A protein surface that mixes greasy side chains with charged and polar ones poses a double problem: a partner must cover the former while replacing the water it strips from the latter. Here that surface was a largely helical site on a MarR family transcriptional regulator from Streptomyces, and the partner was an antibody Fv. Nothing was measured, and all structures and outcomes came from computational prediction.

Target sequence: MITPTKGIAPDRCLLAVGAQVLLQLDEPRSVSQTWARLKTWRAGHGHSSPVSFGWFVLALDVLYSMGAIELDQDILVARSMHAAPLER

Starting heavy and light chains: VH: QVQLPESGPRLVKPSETLSLTCSVSGESISKAFTLWTWIRQHPGKGLEWIGNIDSEGSTDYSPSLKTRLTISIDTSKNQFYLRLNSATAADTAVYYCARQELALRRYGFAGALMDVWGQGTTVTVSS VL: DIVMTQSPLSLPVTPGEPASISCRSSQSLLASNGYNLLDWYLQKPGQSPQLLIYLASNRFSGVPDRFSGSGSGTYFTLKISRVEAEDVGVYYCMQSYQDPDTFGQGTKVEIK

Folding the sequences together gives this model.
Amino acid sequence: MITPTKGIAPDRCLLAVGAQVLLQLDEPRSVSQTWARLKTWRAGHGHSSPVSFGWFVLALDVLYSMGAIELDQDILVARSMHAAPLER
Amino acid sequence: QVQLPESGPRLVKPSETLSLTCSVSGESISKAFTLWTWIRQHPGKGLEWIGNIDSEGSTDYSPSLKTRLTISIDTSKNQFYLRLNSATAADTAVYYCARQELALRRYGFAGALMDVWGQGTTVTVSS
Amino acid sequence: DIVMTQSPLSLPVTPGEPASISCRSSQSLLASNGYNLLDWYLQKPGQSPQLLIYLASNRFSGVPDRFSGSGSGTYFTLKISRVEAEDVGVYYCMQSYQDPDTFGQGTKVEIK
Repeated sequence: MITPTKGIAPDRCLLAVGAQVLLQLDEPRSVSQTWARLKTWRAGHGHSSPVSFGWFVLALDVLYSMGAIELDQDILVARSMHAAPLER
Repeated sequence: QVQLPESGPRLVKPSETLSLTCSVSGESISKAFTLWTWIRQHPGKGLEWIGNIDSEGSTDYSPSLKTRLTISIDTSKNQFYLRLNSATAADTAVYYCARQELALRRYGFAGALMDVWGQGTTVTVSS
Repeated sequence: DIVMTQSPLSLPVTPGEPASISCRSSQSLLASNGYNLLDWYLQKPGQSPQLLIYLASNRFSGVPDRFSGSGSGTYFTLKISRVEAEDVGVYYCMQSYQDPDTFGQGTKVEIK
């Protein structure tokens, strides 16, 4: 099925997917739990276009390279990108 | 070493359900960073992705098969399963299970790879 | 679905000589971080597929260095610098950029 061009780019952009992943990390979670939550979250919020596992992995890579997440064994943890005094 | 033998009936009648089992040996099916995957290969043709399941039971299905397809997992038996309802001759194929594993590097993620495949089992749908 | 097109479909080779297989996708597989979601598999006669190359250019563990992958966007190449008898089989490219994952139709490499 050909999806509309306007809806495809925002839903499948690595930056957009990465932001959605961060929403799933309100607390530390395994990679598998994060993936499952992302899929459910997207379905429930009008993001009906499927995100492949390969996109999810690349989104994790982007977030990791930016310092936005850490991987402790199999647990993903959202991080501030610096030790800022305003860390909330 | 990890192995993924497929099993199930080799002959399925039209309109019946095609059911296969993939038995995971050499590691736990609950392993983190892993999708357990079904792929098929039609006679004289290439490979077709069917769908996958993680250890939490979350599935992704090929859109062309989704209405007939169920993939399930039983972590206590270290197995995952394929059910394809309303079989037709077009479902005749060699069926493979595969492990899709997140490859990690010391500084980040490297990719998601189908690095282990079963030996394949031929299923024929015929009267 | 993203259509993956391989060329050639049949590739007779002489051992010791190089071989090259191309794979073209109906849309770009290049993600914004610079990775291409394109993998290569080999299915030897009577065996199941095995992973050779991931993310267009990375050799999987245990794959000999005579195998190399290159390309970006919509066009990718697998090269074997010096073909050996054990390299015969059907080579597949696969994209994981968009569900469903899709494979090329395969390239049969055989000794002539």

Numbering ran sequentially along each chain rather than by an antibody convention. The starting design served as the first lead, although it could not be placed on the target with confidence.

## Variant 1: heavy 104

Heavy p.Leu104Ile, in CDR-H3, was predicted to bind more weakly than the current lead. The edit moved a hydrophobic branch nearer the backbone, but neither design docked reliably, leaving the comparison uncertain and unexplained.

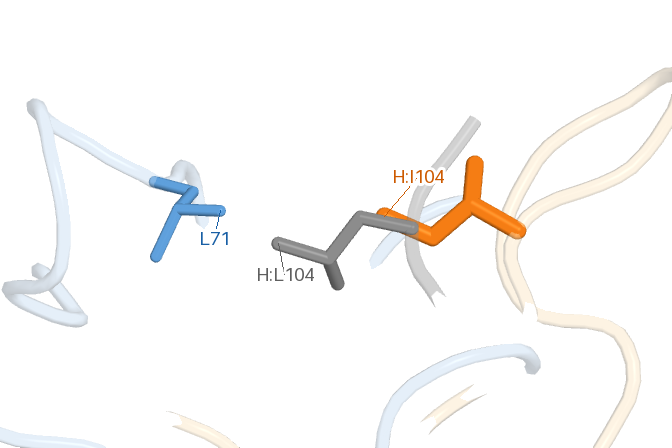
Heavy p.Leu104Ile with target Leu71; close-ups show the old side chain in gray, the new in orange and target residues in blue. Dashes in these pictures mark polar contacts in a single prediction; the description keeps to bonds found in a majority of the models.

## Variant 2: heavy 107

The predicted effect of heavy p.Tyr107Leu was negative. CDR-H3 gave up an aromatic ring and its hydroxyl, though with the pose still unresolved, no particular contact could be blamed.

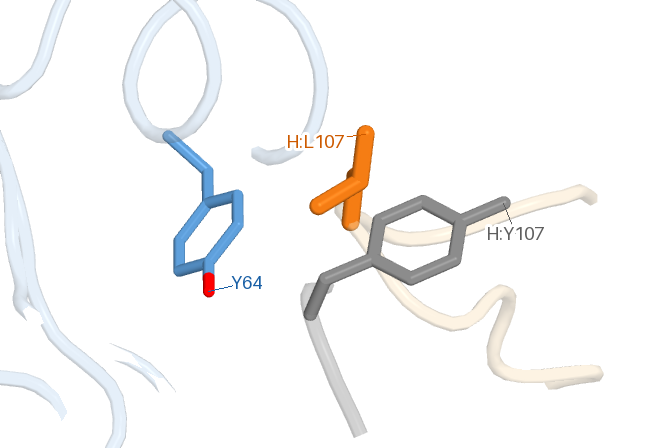
Heavy p.Tyr107Leu with target Tyr64.

## Variant 3: light 37

In CDR-L1, light p.Leu37His was expected to hurt. Histidine is costlier to bury than leucine, but without a dependable complex that explanation remained a guess.

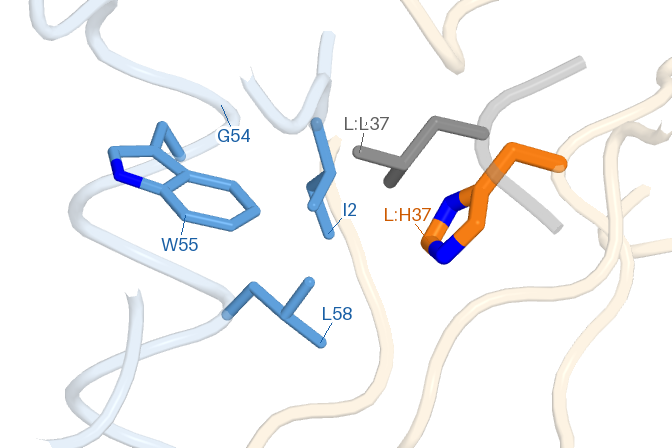
Light p.Leu37His with target Ile2, Gly54, Trp55 and Leu58.

## Variant 4: heavy 105

With heavy p.Arg105Gln, the Fv was predicted to bind more weakly. A long cation in CDR-H3 became a shorter, neutral amide, and the binding mode stayed too uncertain to show why that mattered.

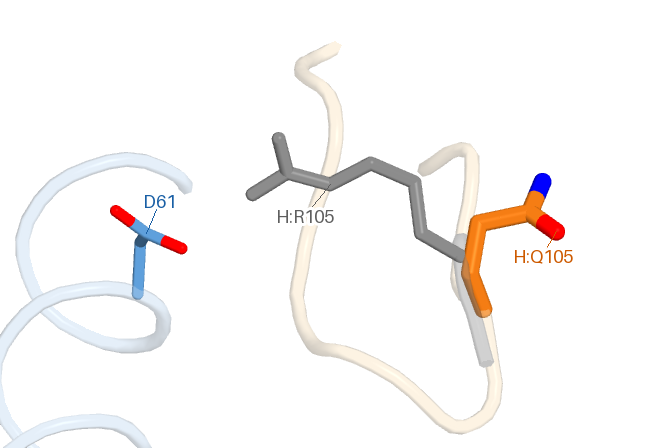
Heavy p.Arg105Gln with target Asp61.

## Variant 5: light 31

Light p.Ala31Ile had a negative predicted effect. The added bulk in CDR-L1 brought no settled pose, so there was no telling whether it crowded the target.

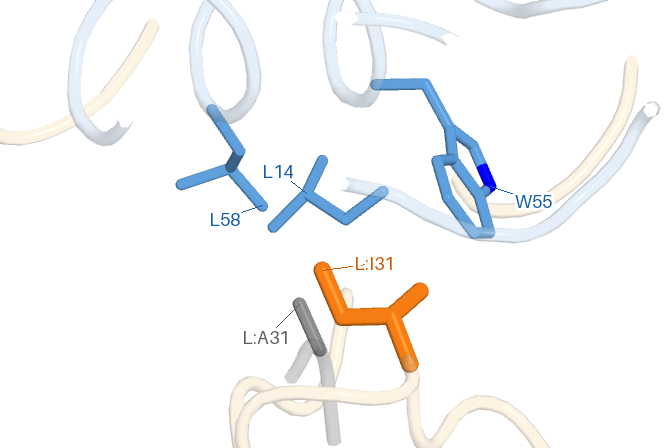
Light p.Ala31Ile with target Leu14, Trp55 and Leu58.

## Variant 6: heavy 109

Heavy p.Phe109Arg was expected to hurt. It exchanged a nonpolar ring in CDR-H3 for a flexible cation, again between designs whose placement was doubtful. The starting design remained the current lead.

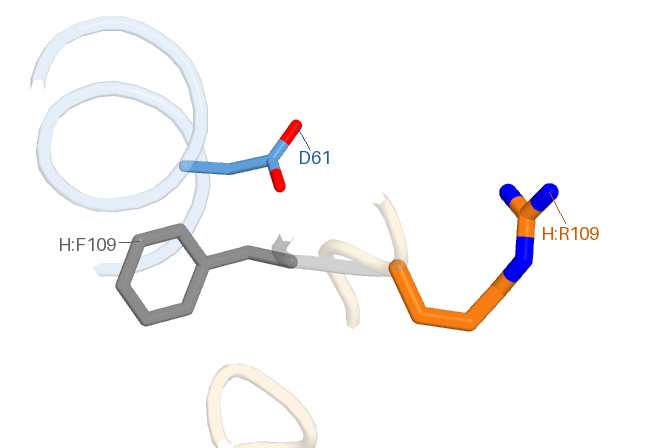
Heavy p.Phe109Arg with target Asp61, the old binder laid onto the new pose.

## Variant 7: light 99

The variant carrying light p.Asp99Phe was predicted to bind far more tightly. A well-defined complex emerged, with the new CDR-L3 ring resting against target Pro50 and Ser52. Aromatic faces pair well with proline rings, whereas a carboxylate is expensive to remove from water, so the exchange probably suited this target loop on both counts. This variant became the current lead.

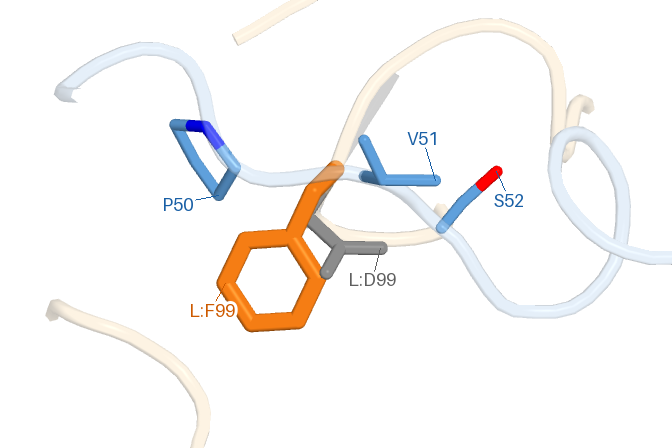
Light p.Asp99Phe with target Pro50, Val51 and Ser52.

## Variant 8: heavy 100

For heavy p.Gln100Asp, the predicted effect was strongly negative. The CDR-H3 glutamine had lain against target Phe53, and with aspartate the whole pose became unreliable. A shorter, charged side chain was presumably a poor neighbor for that nonpolar ring.

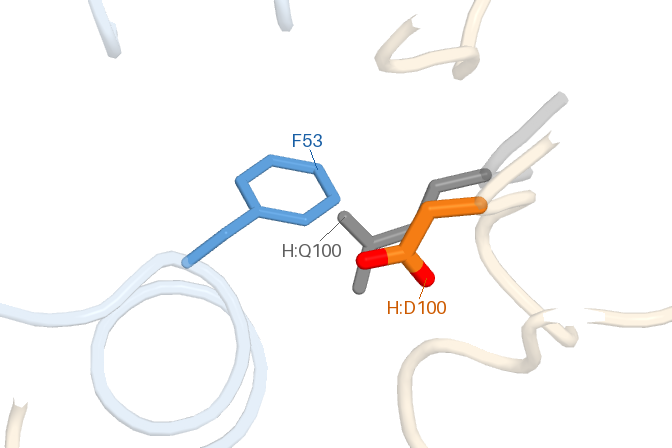
Heavy p.Gln100Asp with target Phe53.

## Variant 9: light 35

Light p.Tyr35Lys was expected to help. Like the tyrosine, this CDR-L1 lysine touched target Leu58, but it also formed a salt bridge with target Asp61, while light Asn33 gained contact with Leu58. A slimmer, more polar residue may have fitted this border between hydrophobic and acidic surface better. The edit was carried forward.

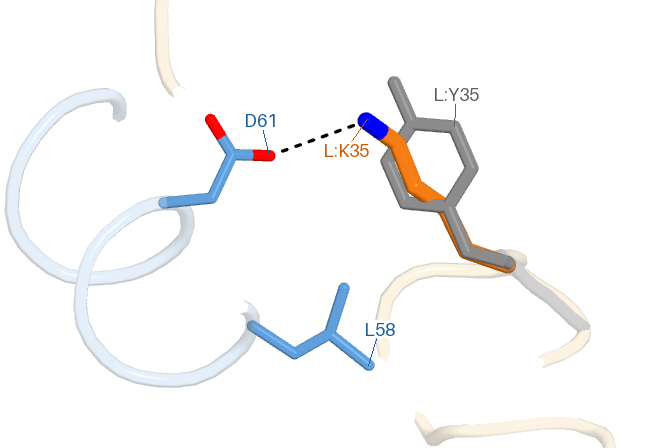
Light p.Tyr35Lys with target Leu58 and Asp61.

## Variant 10: heavy 32

Heavy p.Ala32Ser left predicted binding essentially unchanged. Alanine and serine both sat against target Asp74 from CDR-H1, and the added hydroxyl found no hydrogen-bond partner on the target. The current lead kept its alanine.

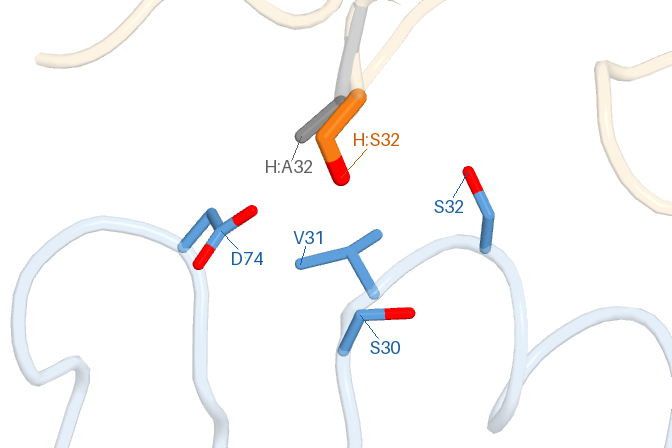
Heavy p.Ala32Ser with target Ser30, Val31, Ser32 and Asp74.

## Variant 11: heavy 54

The predicted effect of heavy p.Asp54Asn, in CDR-H2, was positive. Aspartate had only grazed target Ser32, Trp35 and Ala36, whereas asparagine hydrogen-bonded to the backbone of target Ser32. The likely reason was that an amide of almost the same shape can donate to a backbone carbonyl, which a carboxylate cannot. Asparagine joined the current lead.

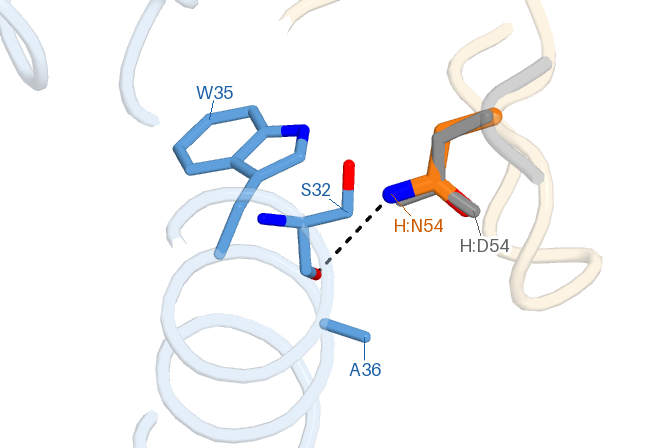
Heavy p.Asp54Asn with target Ser32, Trp35 and Ala36.

## Variant 12: heavy 58

Heavy p.Ser58Tyr was expected to hurt badly. Tyrosine preserved this CDR-H2 position's contact with target Ala36 but lost serine's hydrogen bond to target Lys39. The damage spread: heavy Asn54 and Glu56 let go of target Ser32, and the backbone of light Tyr97 lost a hydrogen bond to target Arg12. The large ring had probably pushed the Fv out of register, and it was discarded.

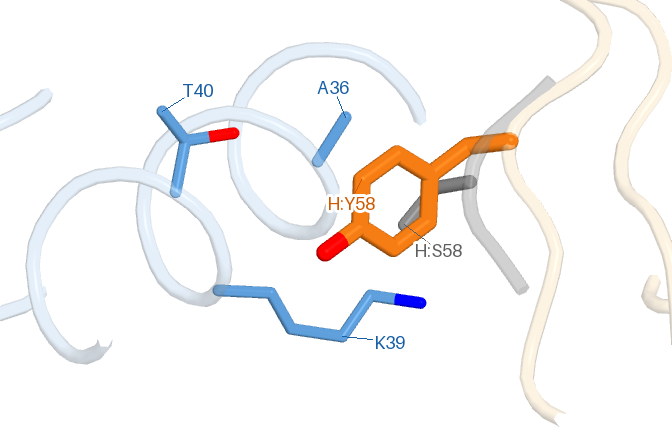
Heavy p.Ser58Tyr with target Ala36, Lys39 and Thr40.

## Variant 13: light 35

With light p.Lys35His, the Fv was predicted to bind about as tightly as the current lead. Histidine still touched target Leu58, although the salt bridge to target Asp61 vanished and heavy Leu102 drew away from target Val57. The bridge therefore seemed dispensable, and lysine's earlier advantage may have come from replacing tyrosine with something less bulky and more polar. Lysine stayed.

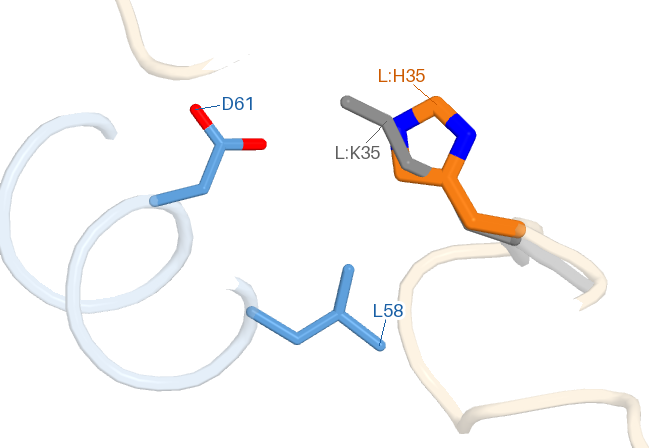
Light p.Lys35His with target Leu58 and Asp61.

## Variant 14: heavy 60

A large negative effect was predicted for heavy p.Asp60Tyr. The CDR-H2 aspartate had nestled against target Lys39 and paired with its charge; with tyrosine, no trustworthy pose remained. Loss of the ion pair, added bulk or both could have been responsible.

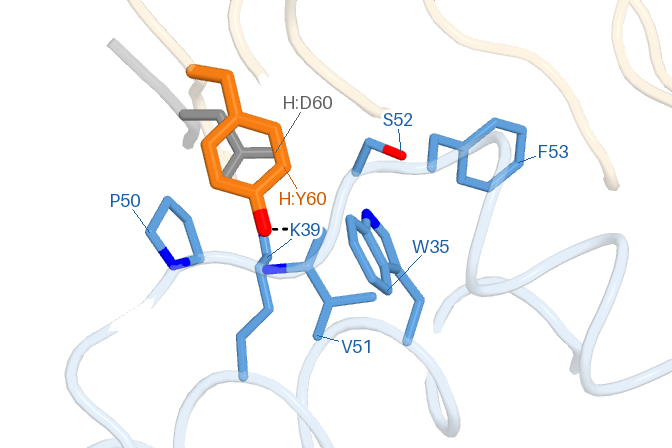
Heavy p.Asp60Tyr with target Trp35, Lys39, Pro50, Val51, Ser52 and Phe53.

## Variant 15: heavy 32

Heavy p.Ala32Ser, now made alongside heavy Asn54, was predicted to bind more tightly. In the current lead, the alanine already touched target Asp74 and hydrogen-bonded through its backbone to target Ser32. Serine stayed engaged with both and added side-chain hydrogen bonds to target Ser32 and to the backbone of target Val31 and Ser32.

Elsewhere, heavy Glu56 gained a hydrogen bond to target Ser32 and heavy Ala112 met target Val57, while light Lys35 lost its salt bridge and light Phe99 left target Ser52. Since only heavy Asn54 distinguished this background from the earlier attempt, it had plausibly positioned CDR-H1 where a hydroxyl could be used. The serine was retained.

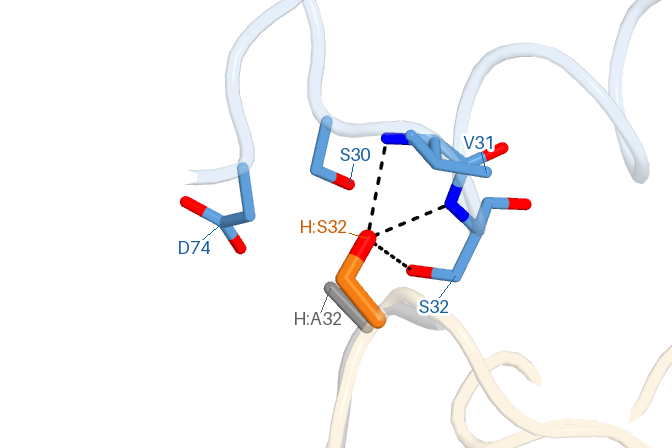
Heavy p.Ala32Ser with target Ser30, Val31, Ser32 and Asp74.

## Variant 16: heavy 54

Heavy p.Asn54Lys was expected to hurt severely. The asparagine's hydrogen bond to the target Ser32 backbone gave way to a complex that could not be reliably placed. Lysine can also donate hydrogen bonds, so its length, or its charge near target Lys39, was the likelier fault. Asparagine remained.

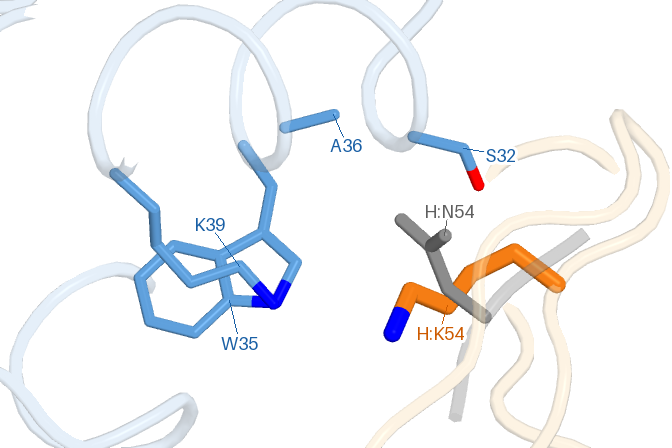
Heavy p.Asn54Lys with target Ser32, Trp35, Ala36 and Lys39.

## Variant 17: light 55

The predicted effect of light p.Leu55Ile was neutral. Neither isomer made lasting contact with the target from CDR-L2, which probably explained the indifference. Light Asn33 reached target Leu58 and light Phe99 regained target Ser52, but without evident benefit, and the edit was dropped.

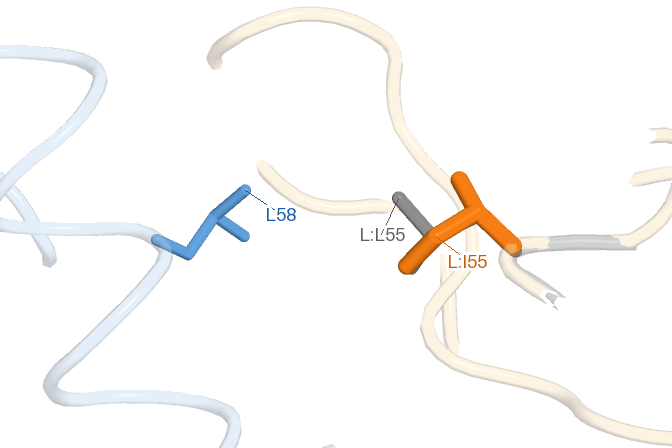
Light p.Leu55Ile with target Leu58.

## Variant 18: light 96

Light p.Ser96Ala was expected neither to help nor to hurt. This CDR-L3 residue hydrogen-bonded to target Ser52 through its backbone, so the bond survived removal of the hydroxyl. Light Tyr97 picked up target Ile8 as heavy Phe33 lost target Leu71, and the current lead stood.

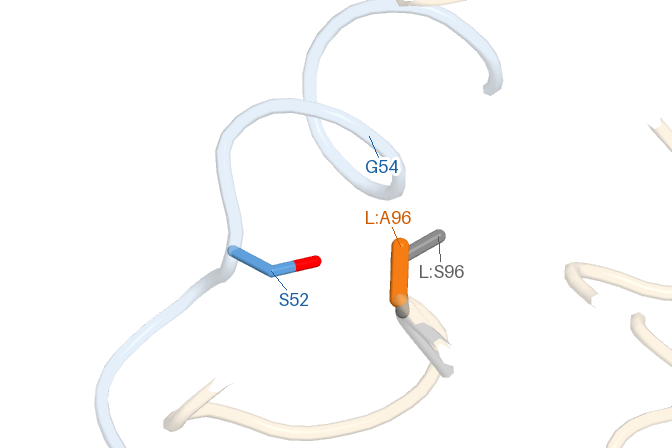
Light p.Ser96Ala with target Ser52 and Gly54.

## The resulting design

The best design was variant 15, combining light p.Asp99Phe and p.Tyr35Lys with heavy p.Asp54Asn and p.Ala32Ser. It had a well-defined modelled interface and was predicted to bind far more tightly than the start.

Final heavy and light chains: VH: QVQLPESGPRLVKPSETLSLTCSVSGESISKSFTLWTWIRQHPGKGLEWIGNINSEGSTDYSPSLKTRLTISIDTSKNQFYLRLNSATAADTAVYYCARQELALRRYGFAGALMDVWGQGTTVTVSS VL: DIVMTQSPLSLPVTPGEPASISCRSSQSLLASNGKNLLDWYLQKPGQSPQLLIYLASNRFSGVPDRFSGSGSGTYFTLKISRVEAEDVGVYYCMQSYQFPDTFGQGTKVEIK

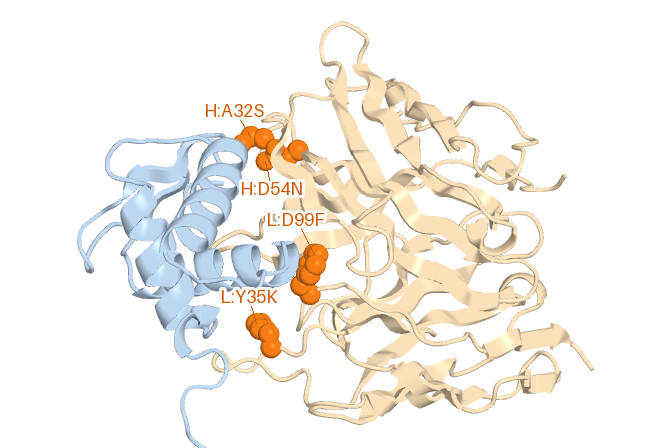
The final complex, with the target in pale blue, the binder in pale orange and side chains that differ from the start as orange spheres.

The predictions favored an aromatic ring at light 99 against target Pro50, and compact polar residues on the heavy chain: Ser32 and Asn54 for the backbone around target Ser32, and Ser58 and Asp60 for target Lys39. Heavy 100 was better served by neutral glutamine than by aspartate beside target Phe53. Light 35 accepted lysine or histidine against target Leu58, with no need for a salt bridge.

Hydrophobic packing carried much of the remaining modelled interface. Heavy Phe33, Leu104 and Phe109 covered target Leu71, heavy Leu102 covered target Phe53 and Val57, and light Ala31, Leu37 and Tyr97 met target Trp55, with heavy Arg105 pairing with target Asp61 nearby. Edits at several of these positions had been unfavorable, although that evidence came from uncertain poses.

The predictions argued most strongly against aspartate at light 99 or heavy 100, tyrosine at heavy 58 or 60, and lysine at heavy 54. They favored keeping charge away from the target's nonpolar rings and meeting its exposed backbone with small, neutral hydrogen-bond donors.